Client: The target is DNA polymerase III subunit beta from unclassified Bacteroidota, possibly just one domain: MDEIYALKHRLERVLPEVELYVFGSRARGDFYPDSDVDLAVVTPAFEEKDELERYDLIRDDLRDVFGATPVDVVLYTPEEFEEGTEAFLPSVIEDEGIRV

The starting minibinder is: SRRKKYNQLKAVSDELKAILKEIPSAIGVDKAIEILRENTDKIIYSDGDLDDDDKFFSGSLLKKYSYELVGVLQ

Backbone model:
């Protein structure tokens, strides 16, 4: 989707080594047409930051690209995404997700 | 404040994870997710008018923490 590529382009300009994944219903070719967009953003820029601090880094770009479209984002460092102590969501994304 | 709401939601999530790990017969994962959702709604609306950023951020956390609760049982 063009918005998702636009987000990746924006994030790449300001954050290092950004990987962006689509997961959830849209990645599976889902059953509900009004399902939220589910994104995972992976970057080392999230190191040493809690979830609120990570969200603050990307909030403006999300708003600019998606506007009022409902979007859920999960925010990981590469280490968290690969090693994931609880690995269920990263394993779901690896299994069903679409790398942008 | 958004920091206070985040802290409250994380605390609820952490407590539910602890219950699922230590006393899984007390609640199941479906009930834990229901409790998480209800508490998220209460926390979001605790100050009255909803900031759009608060709504978006809390929805994202609810999604993530719901998956994490499922992951406790994996």
């Amino acid at each position: 989707m063009d918005e998702i590529y636009a987000l990746k382009h924006r994030l790449e300009r300001v954050l290092p080594e950004v990987e962006l994944y689509v997961f959830g219903s849209r990645a599976r070719g889902d059953f509900y047409p009004d399902s939220d967009v589910d994104l995972a953003v992976v970057t080392p820029a999230f190191e040493e930051k809690d979830e609120l601090e990570r969200y603050d880094l990307i909030r403006d770009d999300l708003r600019d690209v998606f506007g009022a479209t409902p979007v859920d984002v999960v925010l990981y460092t590469p280490e968290e995404f690969e090693e994931g102590t609880e690995a269920f969501l990263p394993s779901v994304i690896e299994d069903e997700g679409i790398r942008v | 404040s958004r920091r206070k709401k985040y802290n409250q939601l994380k605390a609820v999530s952490d407590e539910l994870k602890a219950i699922l790990k230590e006393i899984p017969s007390a609640i199941g994962v479906d009930k834990a997710i229901e409790i998480l959702r209800e508490n998220t709604d209460k926390i979001i609306y605790s100050d009255g008018d909803l900031d759009d950023d608060d709504k978006f951020f809390s929805g994202s956390l609810l999604k993530k923490y719901s998956y994490e609760l499922v992951g406790v049982l994996q």

Consultant: All structures and binding effects here come from computational prediction, with no laboratory measurement.

Client: Binder R3, in helix 1, forms a salt bridge with target D50 and rests against L52. How does R3L affect binding?

Consultant: Predicted binding weakens. Leucine still meets L52 but cannot pair with D50, and binder Y65 loses target E51. The positive charge probably matters beside this acidic patch.

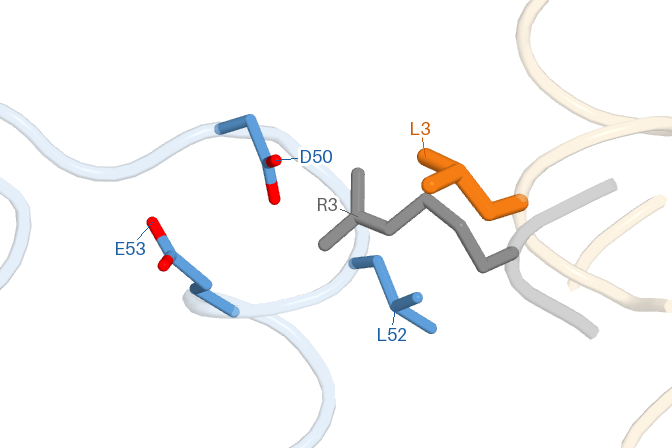
R3L beside target D50, L52 and E53, with the old side chain gray, the new one orange and target residues blue. Dashes in these pictures mark polar contacts in a single prediction; some don't hold up in repeat predictions, and the text doesn't count them.

Client: Binder Y65, in helix 3, touches and hydrogen-bonds to target E51. I claim Y65F beats the running best. Do you agree?

Consultant: No, it is predicted to bind worse. Phenylalanine makes no lasting target contact, suggesting that the hydroxyl holds the ring against E51.

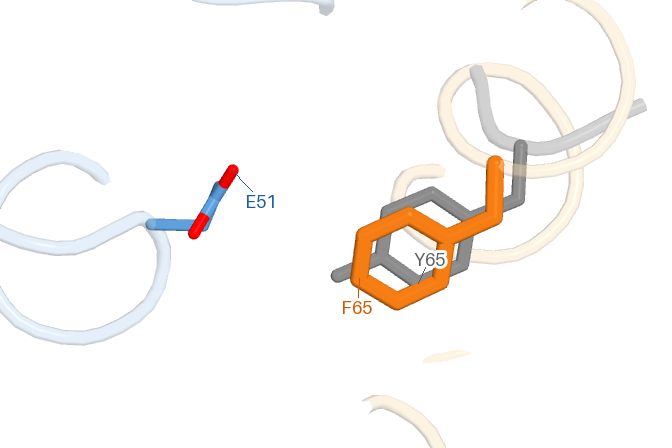
Y65F with target E51.

Client: Is binding diminished if Y65Q replaces that same E51 partner?

Consultant: Yes, in the prediction. Glutamine can donate hydrogen bonds but does not engage E51, and new salt bridges elsewhere fail to compensate. The position seems to need tyrosine's reach and hydroxyl together.

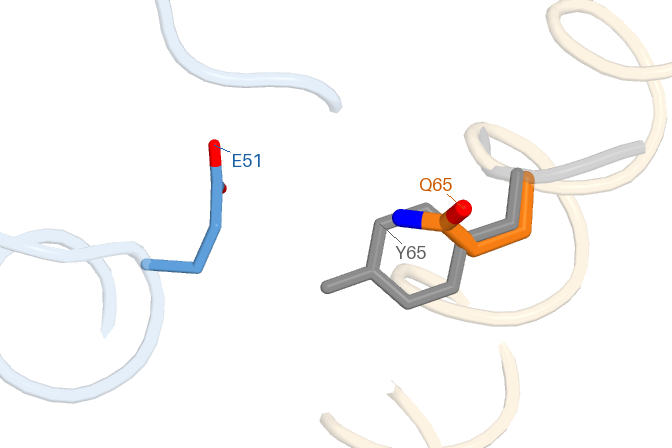
Y65Q with target E51.

Client: Binder D53 pairs with target R63, while G71 grazes target F88 and Q74 lies against it. What do D53A, G71Q and Q74H do together?

Consultant: Computed binding decreases. Q71 reaches target A87 and F88, but A53 and H74 lose their partners, and binder Y65 leaves E51. The lost salt bridge may contribute, though no substitution is isolated.

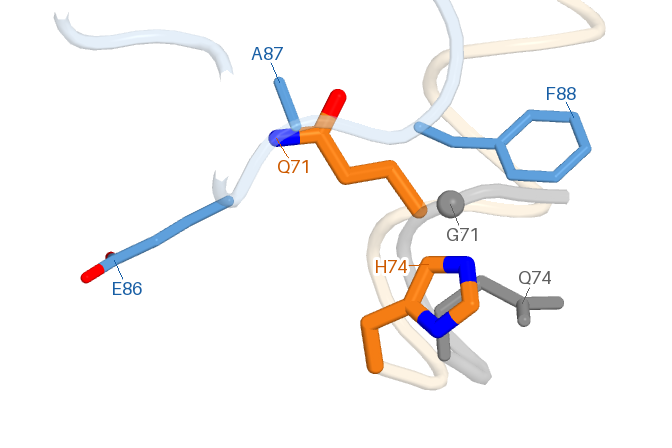
G71Q and Q74H near target E86, A87 and F88.

Client: Binder F56, in helix 3, only brushes target Y55, V71 and D72. Suppose I say F56I is the better binder?

Consultant: The prediction agrees, and this becomes the running best. Isoleucine nestles against target Y55 and V71, while binder D53 gains contact and a hydrogen bond with Y55. A compact, branched side chain probably fits this hydrophobic patch better than a ring.

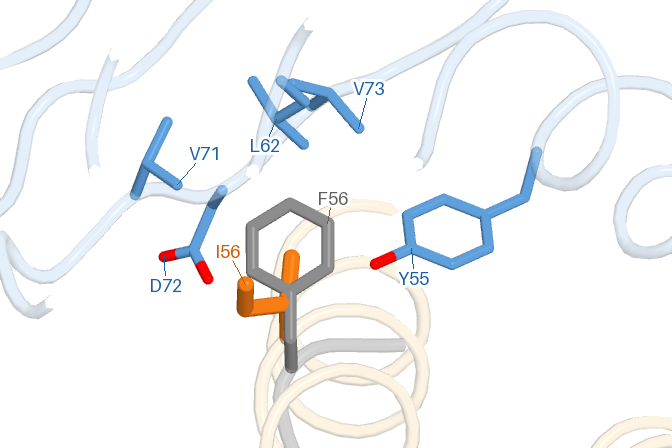
F56I among target Y55, L62, V71, D72 and V73.

Client: Binder K17 and K55 have no lasting target partners, while I56 meets target Y55 and V71. Do K17L, K55I and I56F diminish binding?

Consultant: Yes, the model has it diminished. L17 and I55 stay off the target, F56 turns to target A68, and binder D53 loses Y55. That fits the preference for isoleucine, although the lysine replacements could also contribute.

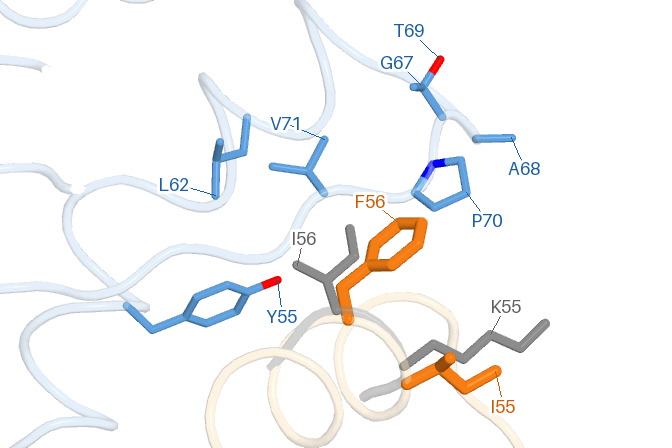
I56F and K55I with target Y55, L62 and G67 through V71.

Client: What is the impact of L9F, I56F and Q74N? In the running best, binder L9 and Q74 have no consistent target contact, and I56 has Y55 and V71.

Consultant: Predicted binding falls sharply. F56 shifts to target A68, T69 and P70, N74 skims F88, and hydrogen bonds to target E51 and Y55 disappear. F9 stays off the target but might disturb the binder's own packing.

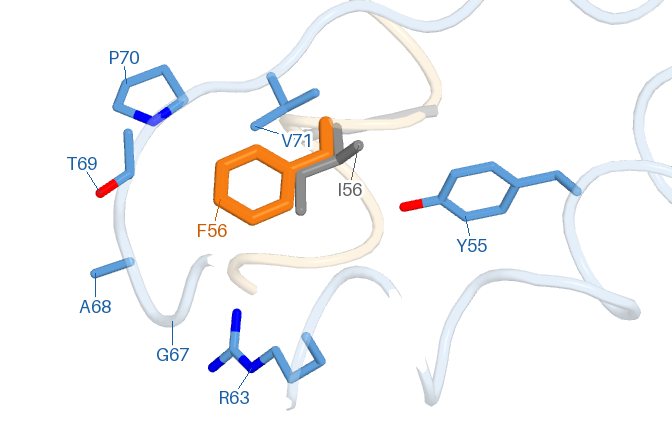
I56F with target Y55, R63 and G67 through V71.

Client: Take Q74N alone, at that loosely engaged loop position. Would you agree it improves on the running best?

Consultant: I disagree; it is expected to bind worse, though less severely than the triple substitution. Asparagine only skims target F88, and the contacts do not explain the decline.

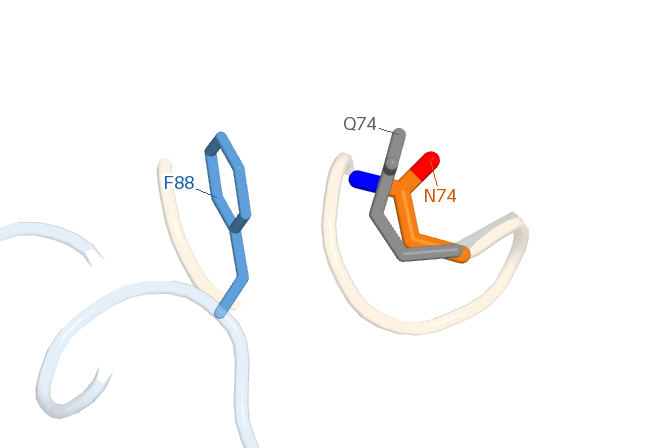
Q74N with target F88.

Client: Binder V70, in helix 3, sits against target F88. Does V70Q reduce binding?

Consultant: Yes, according to the model. Glutamine still touches F88, but binder Y6 and Y65 lose their hydrogen bonds to target E51. A polar amide may suit the aromatic ring less well than valine does.

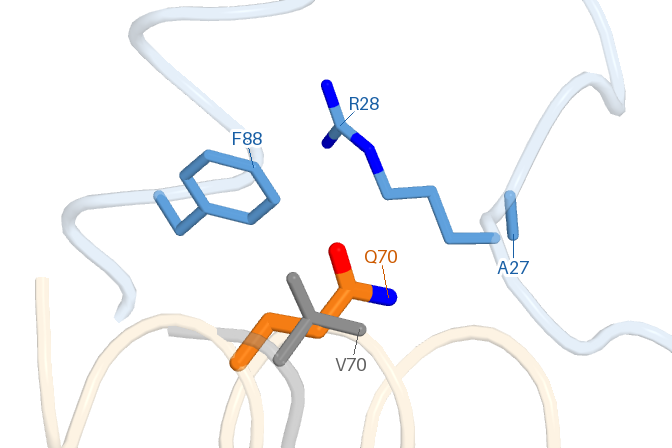
V70Q near target A27, R28 and F88.

Client: And what effect does V70T have, at the same contact with F88?

Consultant: Modelled binding decreases. Threonine keeps the contact, but the same E51 hydrogen bonds vanish, despite a new one from binder K64 to the backbone of target L75. Since threonine nearly matches valine in shape, both results suggest a preference for nonpolar chemistry.

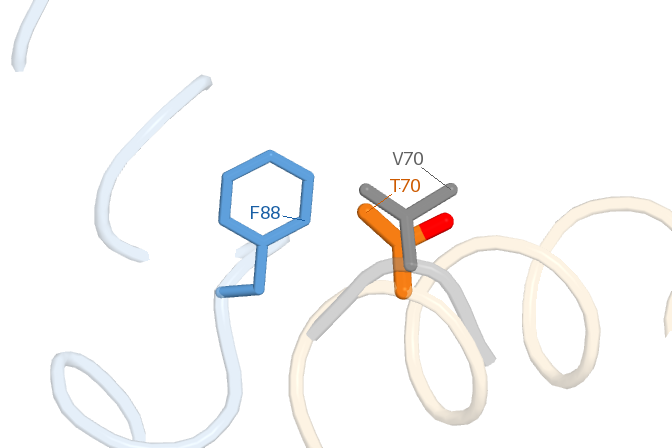
V70T with target F88.

Client: Binder R3 pairs with target D50, S60 hydrogen-bonds to the backbone of V73, and K63 bridges D38 and D72. I propose that R3N, S60T and K63E together bind better.

Consultant: They are predicted to bind far worse, and the binder cannot be placed reliably. Glutamate facing two aspartates is a plausible cause, but losing the arginine or crowding position 60 could also matter.

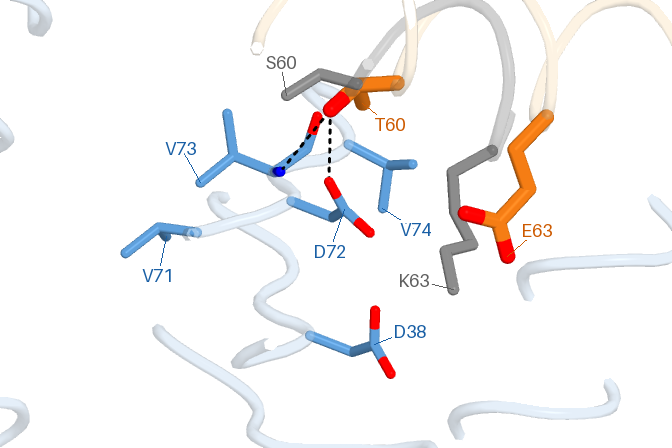
S60T and K63E near target D38 and V71 through V74.

Client: Binder Y67, in helix 3, lies against target F23, F88, L89 and V92. Does binding suffer with Y67N?

Consultant: Yes, greatly, in the prediction. Of that cluster, asparagine retains only L89. A small polar side chain apparently cannot cover the hydrophobic surface as the ring does.

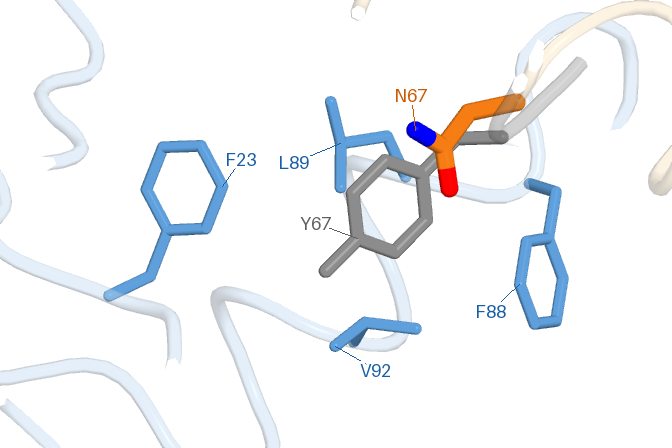
Y67N with target F23, F88, L89 and V92.

Client: How do K63N, Y67R and E68R change binding? Binder K63 pairs with target D38 and D72, Y67 covers the hydrophobic cluster, and E68 has no regular partner.

Consultant: Computed binding drops steeply, with no trustworthy arrangement of the complex. Removing the lysine's charge and putting a charge into the cluster are both likely costs, but their shares cannot be separated.

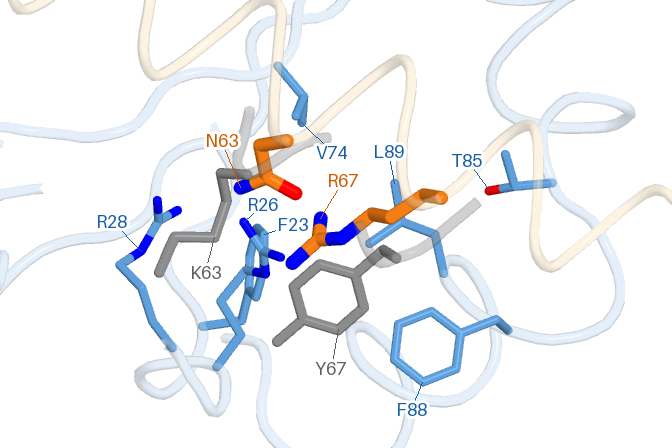
Y67R and K63N near target F23, R26, R28, V74, T85, F88 and L89.

Client: Binder K10 grazes target E51, I56 meets Y55 and V71, and K64 pairs with E51 while touching V74 and Y76. My claim is that K10Y, I56D and K64T make a better binder.

Consultant: The prediction is for a far worse one, whose placement is uncertain. Aspartate probably suits the hydrophobic patch poorly, and threonine cannot supply the salt bridge. Any of the three might contribute.

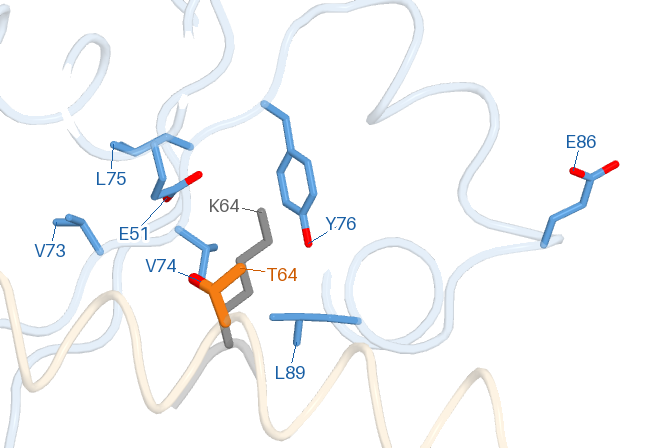
K64T near target E51, V73 through Y76, E86 and L89.

Client: Binder Y6 touches target D50, E51 and L52, hydrogen-bonding to E51. K64 pairs with E51 too, and G71 brushes F88. Is binding diminished by Y6E, K64N and G71A?

Consultant: Yes, predicted binding is much diminished, and no dependable binding geometry emerges. The set adds negative charge and removes positive charge near E51, which plausibly creates repulsion.

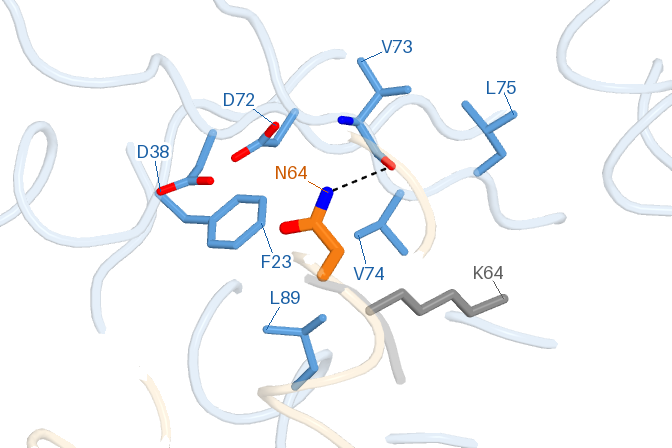
K64N near target F23, D38, D72 through L75 and L89.

Client: What follows from K10H, K64Y and Y67W? Binder K10 grazes target E51, K64 forms a salt bridge with it, and Y67 covers the cluster around F88.

Consultant: Expected binding decreases greatly. H10 is off the target, and Y64 touches E51 without a salt bridge. W67 keeps target F88, L89 and V92 but trades F23 for F31. The lost charge may be responsible, so tryptophan's own effect stays open.

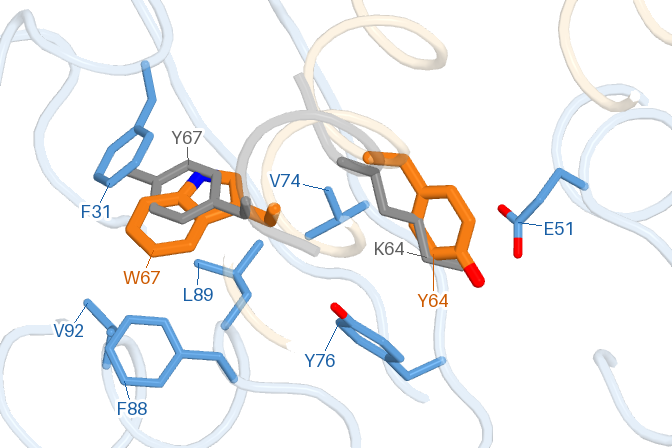
Y67W and K64Y with target F31, E51, V74, Y76, F88, L89 and V92.

Client: Binder G28 and K42, in helix 2, and S58, in helix 3, make no lasting target contact. Would you agree that G28A, K42R and S58F improve binding?

Consultant: Yes, as modelled, and this candidate becomes the running best. None of the new residues engages the target, yet binder D51 and D54 gain salt bridges to target R59. Binder D53 switches to a backbone hydrogen bond with Y55, and Y67 loses V92. Alanine might steady helix 2, but the benefit appears indirect and cannot be assigned to one substitution.

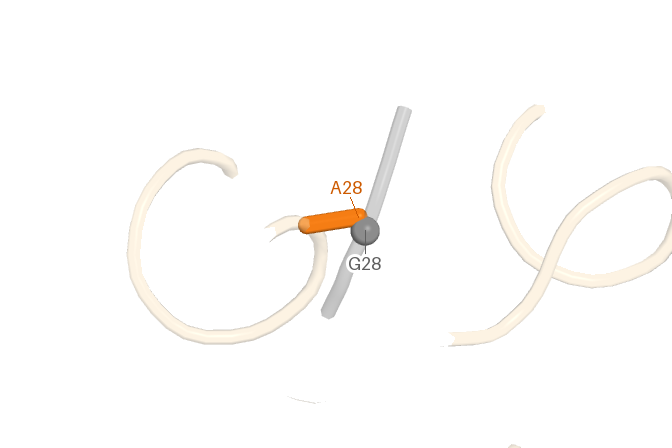
G28A, with no target residue close enough to be drawn.

Client: Which design is best overall?

Consultant: That one, carrying F56I, G28A, K42R and S58F. It is predicted to bind far better than the start, with a confidently modelled interface: SRRKKYNQLKAVSDELKAILKEIPSAIAVDKAIEILRENTDRIIYSDGDLDDDDKIFFGSLLKKYSYELVGVLQ

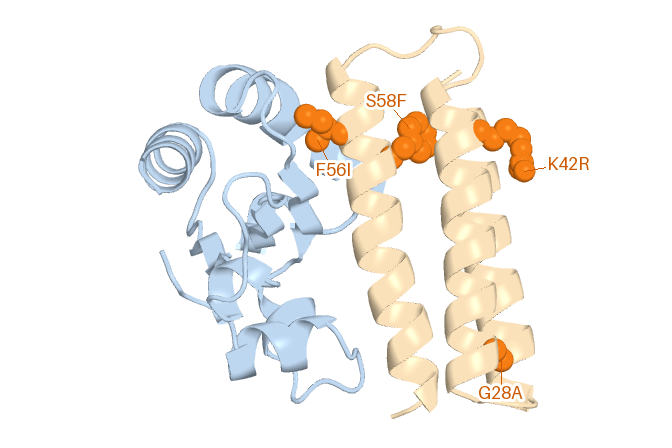
The final complex, with the target pale blue, the binder pale orange and side chains that differ from the start as orange spheres.

Client: What does this target want from a binder?

Consultant: The predictions favor hydrophobic contacts along helix 3, flanked by complementary charges. They prefer branched isoleucine at binder 56 against target Y55 and V71, aromatic tyrosine at 67 against F88 and L89, and nonpolar valine at 70 beside F88. Binder Y6 and F57 cover target E51 and L52, while S60 hydrogen-bonds to the V73 backbone.

Positive binder residues face the target's acids: R3 at D50, K63 at D38 and D72, and K64 at E51. Binder D51, D53 and D54 meet target R59, with D53 also reaching R63. The evidence for those lysines comes only from combined substitutions. Tyrosine at 65 and glutamine at 74 also outperform the alternatives tried, although Y65 shows no persistent contact in the final model.

The predictions favor avoiding phenylalanine at 56, polar replacements at 70, a small polar residue at 67, and any loss or reversal of the positive charges facing the target's acidic patches.